User: The target is thiamine diphosphokinase from Bacillota: MEPSTFNGRVVIVSGGSLGSWILDLIQEGDRIIGADAGALFLVRHGIKPHLSLGDFDSVSPEEQKDIHAESLESASFDPVDKNYTDTELAFRRGLDLKPSSILLLGATGSRLDHTLANVHLLRLSAEQGIPAAIEDAANRIRVLPPGSSMALGRSRFEHISLLPLSMRVAGINLAGFQYPLTDASLEIGQSLGISNALAAESGTVSSAEGWLLVIESIG
The starting design is a 66-residue minibinder: DREQIQLQLDATEAMLRSDEEGGTAANEAMNKKHPKVKFKHPFPMTPEEKQGVRKLIQELRERLAQ

Predicted complex (target, then binder):
Amino acid sequence: MEPSTFNGRVVIVSGGSLGSWILDLIQEGDRIIGADAGALFLVRHGIKPHLSLGDFDSVSPEEQKDIHAESLESASFDPVDKNYTDTELAFRRGLDLKPSSILLLGATGSRLDHTLANVHLLRLSAEQGIPAAIEDAANRIRVLPPGSSMALGRSRFEHISLLPLSMRVAGINLAGFQYPLTDASLEIGQSLGISNALAAESGTVSSAEGWLLVIESIG
Amino acid sequence: DREQIQLQLDATEAMLRSDEEGGTAANEAMNKKHPKVKFKHPFPMTPEEKQGVRKLIQELRERLAQ
């Protein structure tokens, strides 16, 4: 009823590493946003984005016409006038919907600086109480805000690594892991939290201070 | 070893309690410590995640009872 009221998942497909694995992650009821080459990917695979956006300088006029025709809404921006990358713009548009969660795809696998910038967007969502994740073929990346906790279950990702996103993260507790931690600290540059794994069907991560990256991976 | 299991149990139970209260206590503690950072909502657990956390609590309690 209310167009501004949405309590489901937003899925954003950006223009990094793309593949059929993305199609397996999209679910019925998802609100779908395509950014640049991600929009073209969606349209080419028969998925109609609710919003497609970008400068579209790297697609042909025919491709841009297809994106426009197959999207419920589309927006084209002059590349010299924008203050945000297409991915960040799409992410902020997704946040404006007040979703229950955001899944950001196609955000890794190209330039490392773009990947790192995209990881930083996860904090923007978490600051609003909206969980978000980046996922690609081999990784799932989430953030844990200070004073909060997260549960993890068994999945295709066998490795779980903790990396500080703040200079220091303190009061870290891990339960249900091969290498548990109690009231631990982690500073940038330390490898203490790398290559852990679940020892039970579920595990938990909590922290008191600082922002923590939680990365699940294959390998 | 037994002390570490108790600490893991305490932290895991605190997580479930915080979620049942809507995560408000965790956000309030963080907002008190960082008054310029205004977290309004916790990350709620899914029903599957809650069940997994309850099972973990039971496993930790059983280990302490041995």
Where does it sit?

Model: It covers a surface made mostly of strands. Binder helix 1 lies against target S149 to A151, N173 and T182, helix 3 meets A151, A175 and G176, and a binder loop reaches P131 and P145. All structures and binding effects here are computed predictions, not measurements.

User: What do Q to S at position 4 and E to K at position 49 do together?

Model: This design is a far poorer predicted binder. Binder Q4 in helix 1 originally grazes target T182, and E49 in helix 3 rests on target A151. The variant has no reliable pose, and neither mutation can be blamed alone.

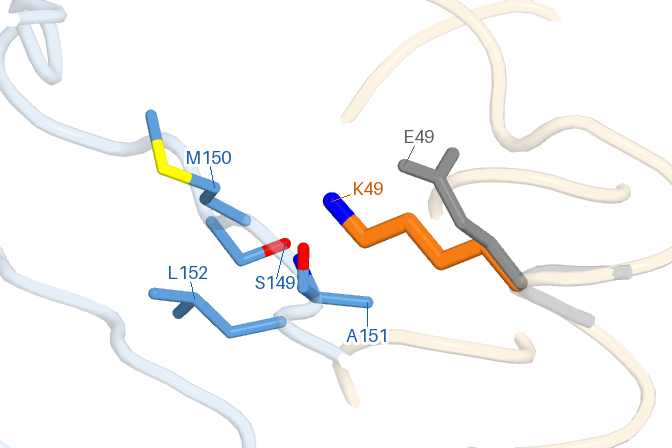
E to K at position 49, overlaid on the earlier pose near target A151 and L152, with the old side chain gray, the new orange and target residues blue. The close-ups each come from a single predicted structure, whose polar contacts are dashed; the text goes by what most predictions agree on, which may be fewer bonds.

User: And H to F at position 41?

Model: It is predicted to weaken binding. Binder H41, in the loop, has no stable target contact, and the variant cannot be placed confidently, so contacts leave the loss unexplained.

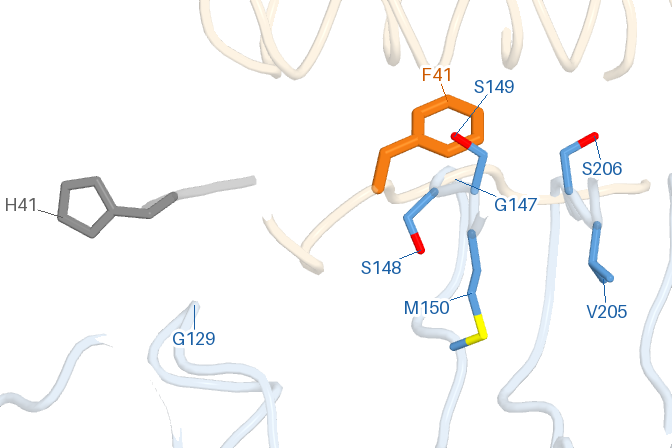
H to F at position 41, overlaid on the earlier pose near target G147, S148 and S149.

User: What about E to I at position 49?

Model: It is predicted to strengthen binding, and this design becomes the parent sequence for further mutations. Where glutamate meets only target A151, isoleucine covers A151, L152 and G153, and there is a backbone hydrogen bond to S202. A nonpolar side chain probably suits this patch better than a charge. The pose also shifts, letting binder T12 hydrogen-bond to target T204.

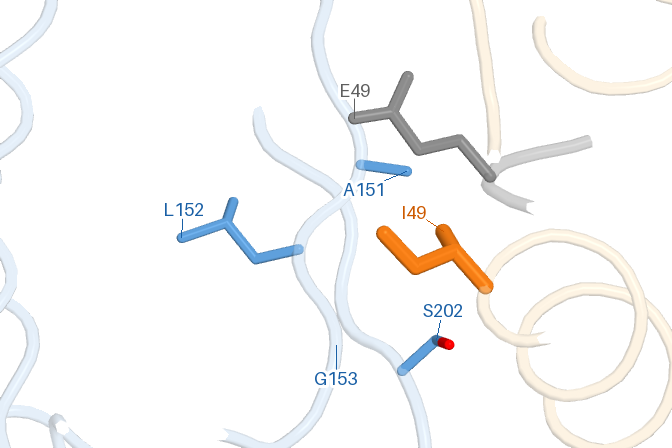
E to I at position 49, with target A151, L152, G153 and S202.

User: How does E to I at position 59 fare?

Model: Predicted binding is about the same, so the parent sequence stays. In helix 3, glutamate only brushes target A200 and isoleucine finds no lasting partner, suggesting a peripheral position.

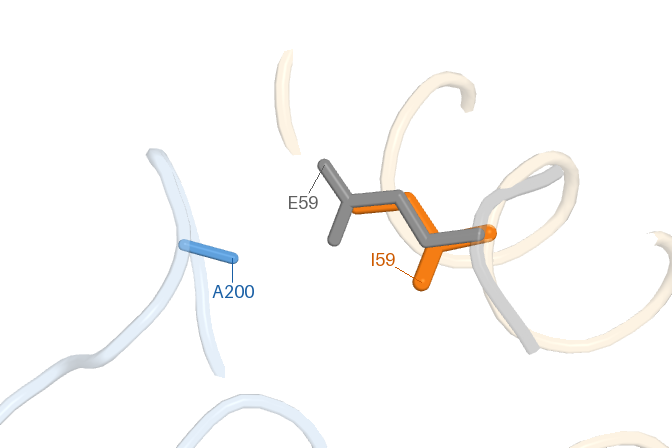
E to I at position 59, with target A200.

User: And A to I at position 11?

Model: This design is predicted to bind far more tightly and becomes the parent sequence. Alanine in helix 1 scarcely reaches target N173, while isoleucine packs against it, plausibly filling a gap. The pose shifts too: binder K38 gains a salt bridge to target E209, and binder K40 a backbone hydrogen bond to target G147, while helix 1 loses packing on target T182 and its hydrogen bond to T204.

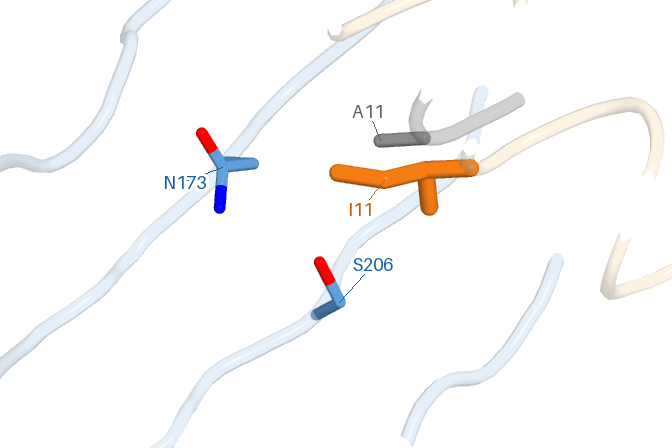
A to I at position 11, with target N173 and S206.

User: What does F to L at position 39 do?

Model: It is computed to be roughly neutral and is not kept. Either side chain at this loop position only skims target G147 and S149, so the ring appears dispensable.

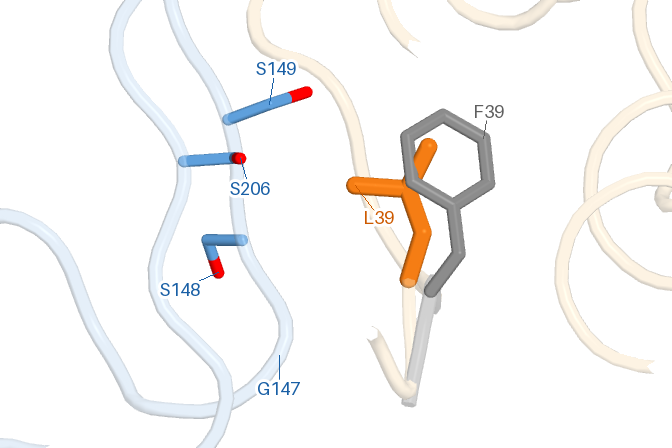
F to L at position 39, with target G147, S148, S149 and S206.

User: What about L to K at position 7 with F to Q at position 43?

Model: The pair is predicted to impair binding severely. Binder K7 in helix 1 packs against target T182, which leucine only grazes. In the loop, binder F43 lies against target P145 and M150 and pairs its backbone with S149; glutamine trades all this for a hydrogen bond to target S101 in a shifted pose. Lost nonpolar packing is a likely cause, though the two mutations are not separated.

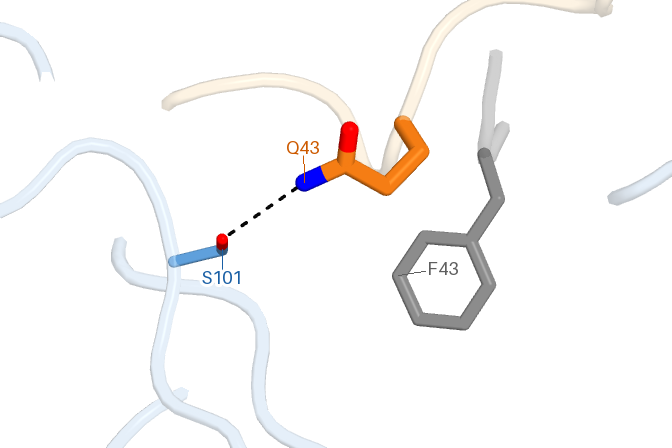
F to Q at position 43, with the old binder overlaid on the new pose near target S101.

User: And I to W at position 49?

Model: It is computed to be highly unfavorable. Isoleucine fits against target A151 to G153, whereas tryptophan yields no dependable pose. Its double ring may be too bulky for this patch.

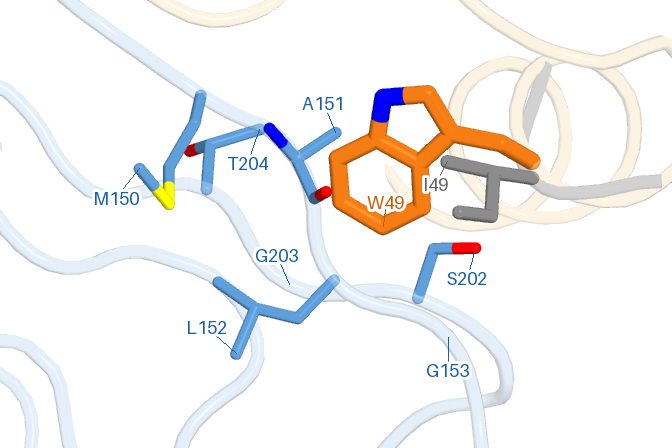
I to W at position 49, overlaid on the earlier pose near target A151, L152, G153 and S202.

User: How about P to A at position 42 with I to R at position 49?

Model: This design is predicted to bind far more weakly. Binder loop residue 42 brushes target S149 either way. Arginine still reaches target A151 to G153 and hydrogen-bonds to S202, so contacts explain little. Placing a charge on that patch may be costly, but the alanine could also contribute.

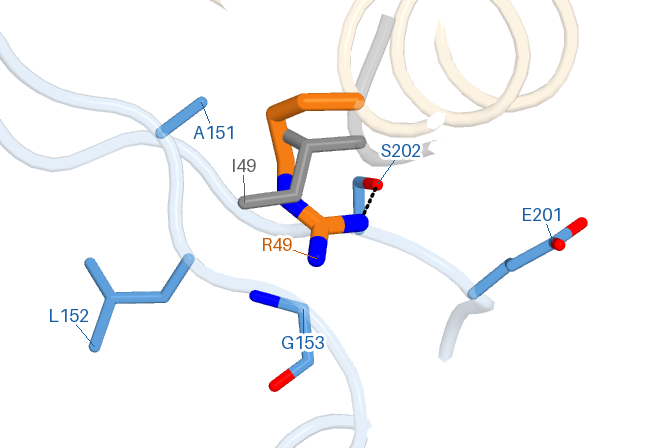
I to R at position 49, with target A151, L152, G153 and S202.

User: What does F to R at position 43 do?

Model: It makes a much poorer predicted binder. Phenylalanine's packing on target P145 and M150 gives way to an uncertain pose, probably because these nonpolar neighbors accommodate a charge badly.

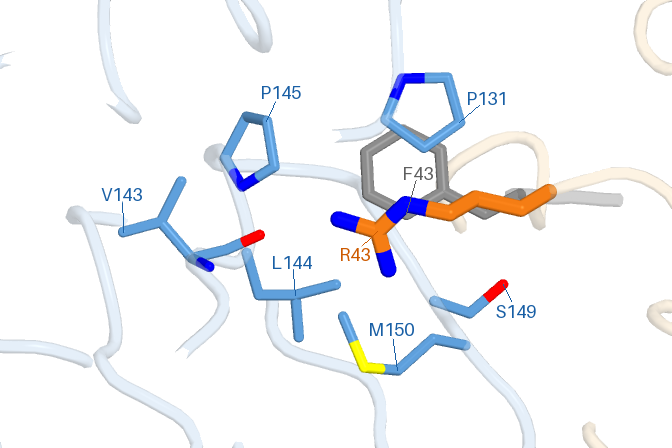
F to R at position 43, overlaid on the earlier pose near target P131, P145 and M150.

User: And F to M at position 43?

Model: Predicted binding hardly changes, and the parent sequence keeps F43. Methionine retains the contact with target M150 and the backbone bond to S149, while exchanging P145 for P131. A sizable hydrophobic side chain seems sufficient, aromatic or not.

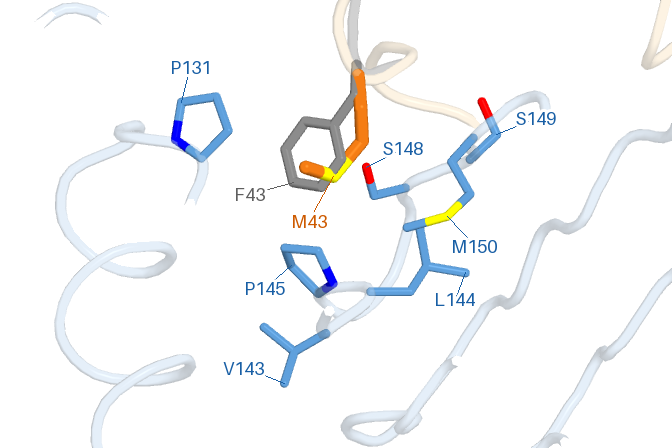
F to M at position 43, with target P131, P145, S149 and M150.

User: What about V to K at position 37?

Model: It is predicted to weaken binding greatly. Valine in the loop lightly touches target S207 and A208, while lysine has no steady partner. Neighboring binder K38 loses its packing on target A208 and its salt bridge to E209, so valine may help position this stretch.

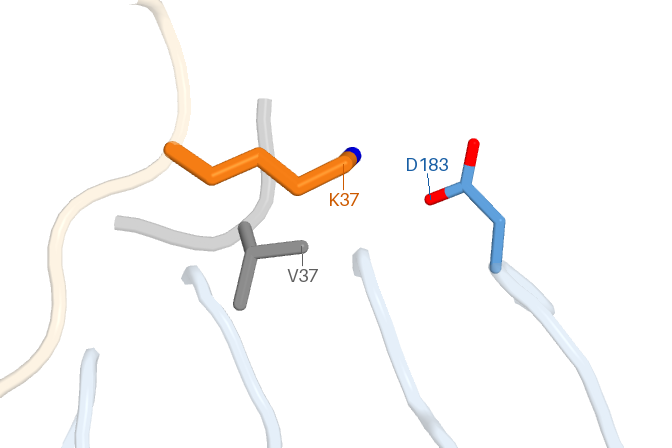
V to K at position 37, with target D183.

User: How does V to Q at position 53 fare?

Model: The mutation is computed to be strongly unfavorable. Valine in helix 3 just reaches target A151, S202 and T204. Glutamine packs against the first two and hydrogen-bonds to S202, but binder I49 loses target L152 and binder K38 loses its salt bridge. The longer side chain may unsettle the surrounding fit.

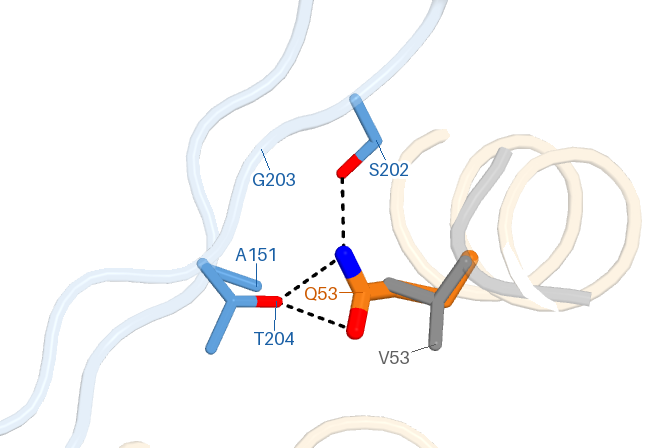
V to Q at position 53, with target A151, S202 and T204.

User: And P to V at position 42?

Model: This is a better predicted binder and the new parent sequence. Both residues only graze target S149, and binder K40 loses packing on target G147, so contacts do not explain the gain. Removing proline's backbone constraint might let the loop settle better.

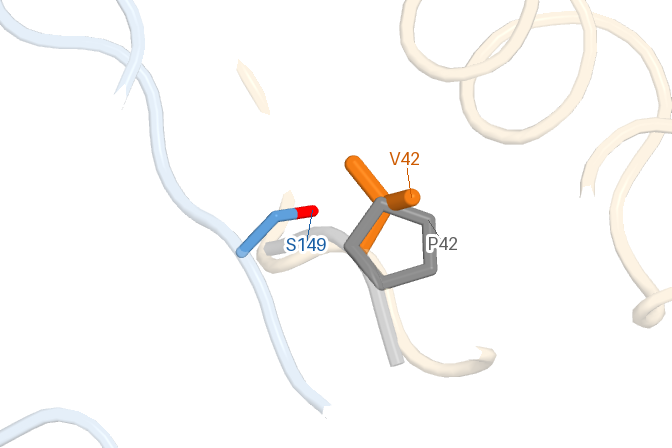
P to V at position 42, with target S149.

User: What about M to N at position 15 with H to I at position 41?

Model: Together they are predicted to impair binding. In helix 1, binder M15 packs against target S149, M150 and T204; asparagine keeps T204 and hydrogen-bonds to S149 but loses M150. Binder H41 now pairs its backbone with target G147 and S149, which isoleucine preserves while losing packing on S148 and a further hydrogen bond to S149. Either mutation could be responsible.

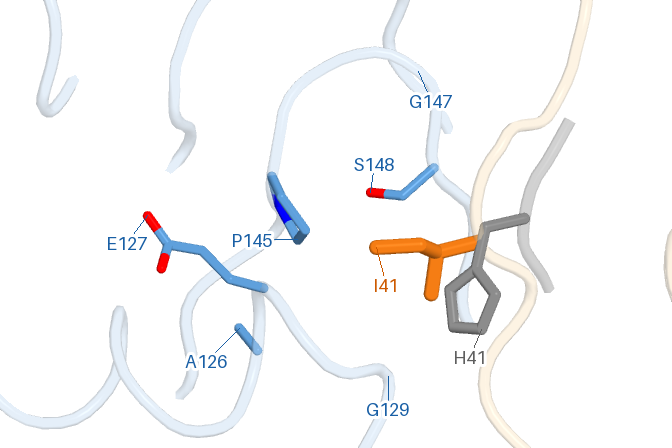
H to I at position 41, with target G129, G147 and S148.

User: And V to Y at position 53?

Model: The design is predicted to bind much more weakly. Tyrosine replaces valine's light touch with packing on target A151, S202 and G203 and hydrogen bonds to G203 and T204. However, binder H41 loses its backbone pairing with target G147 and S149. As with glutamine, extra size seems to buy local contacts at the expense of distant ones.

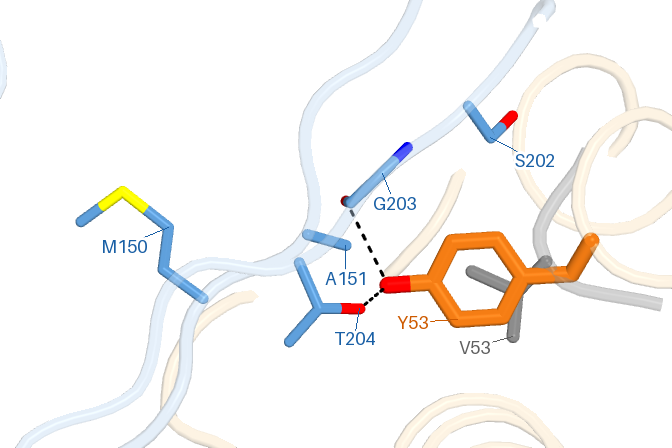
V to Y at position 53, with target A151, S202, G203 and T204.

User: What does K to R at position 36 do?

Model: It leaves predicted binding essentially unchanged and is not carried forward. Arginine in the loop forms a salt bridge with target D183, which lysine only brushes. The cost of displacing water from the charges may offset their attraction.

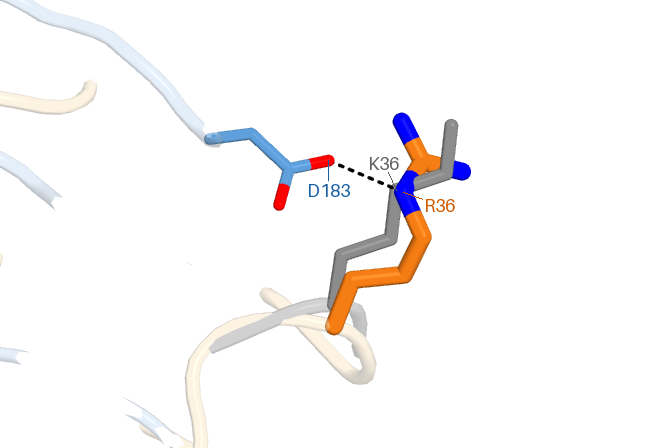
K to R at position 36, with target D183.

User: How about F to L at position 39 with V to N at position 42?

Model: The pair is predicted to improve binding, and both are kept. Binder L39 holds target S148 and S149 but gives up the packing phenylalanine now has on G147 and S206. Binder N42 hydrogen-bonds to target S149, which valine merely skims, and binder T12 regains its bond to target T204. Leucine's earlier neutrality points toward asparagine, but that comparison uses a different parent sequence, so credit remains uncertain.

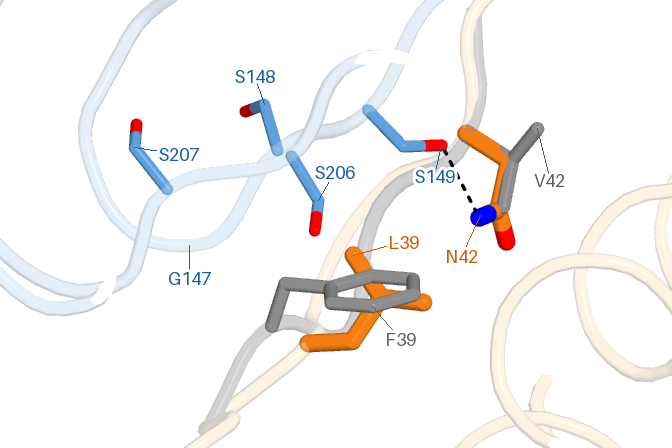
F to L at position 39 and V to N at position 42, with target G147, S148, S149 and S206.

User: Which design is best overall?

Model: The best predicted binder is this one: DREQIQLQLDITEAMLRSDEEGGTAANEAMNKKHPKVKLKHNFPMTPEIKQGVRKLIQELRERLAQ
It carries I11, L39, N42 and I49, and is predicted to bind far more tightly than the start, with a confidently modelled interface.

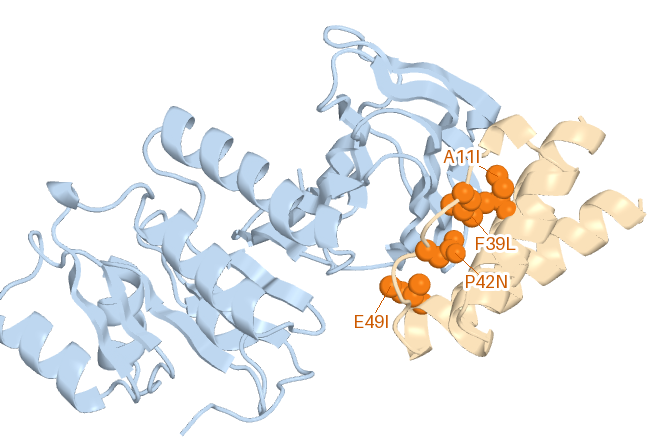
The whole final complex, with the target pale blue, the binder pale orange and side chains that differ from the start as orange spheres.

User: What does this target want from a binder?

Model: The predictions favor well-sized hydrophobic side chains around a loop whose backbone, at binder positions 40, 41 and 43, pairs with target G147 and S149. That means binder I11 against target N173, binder I49 against target A151 to G153, and phenylalanine or methionine at binder position 43 against target M150. Within the binder, they also favor keeping V37, H41, V53 and possibly M15, and replacing P42 with valine or, alongside L39, asparagine.

They disfavor positive charge at binder positions 37 and 43, charge or great bulk at 49, and larger polar residues at 53. Added hydrogen bonds and salt bridges do not reliably improve predicted binding, especially when the loop loses its backbone pairing or the salt bridge from binder K38 to target E209.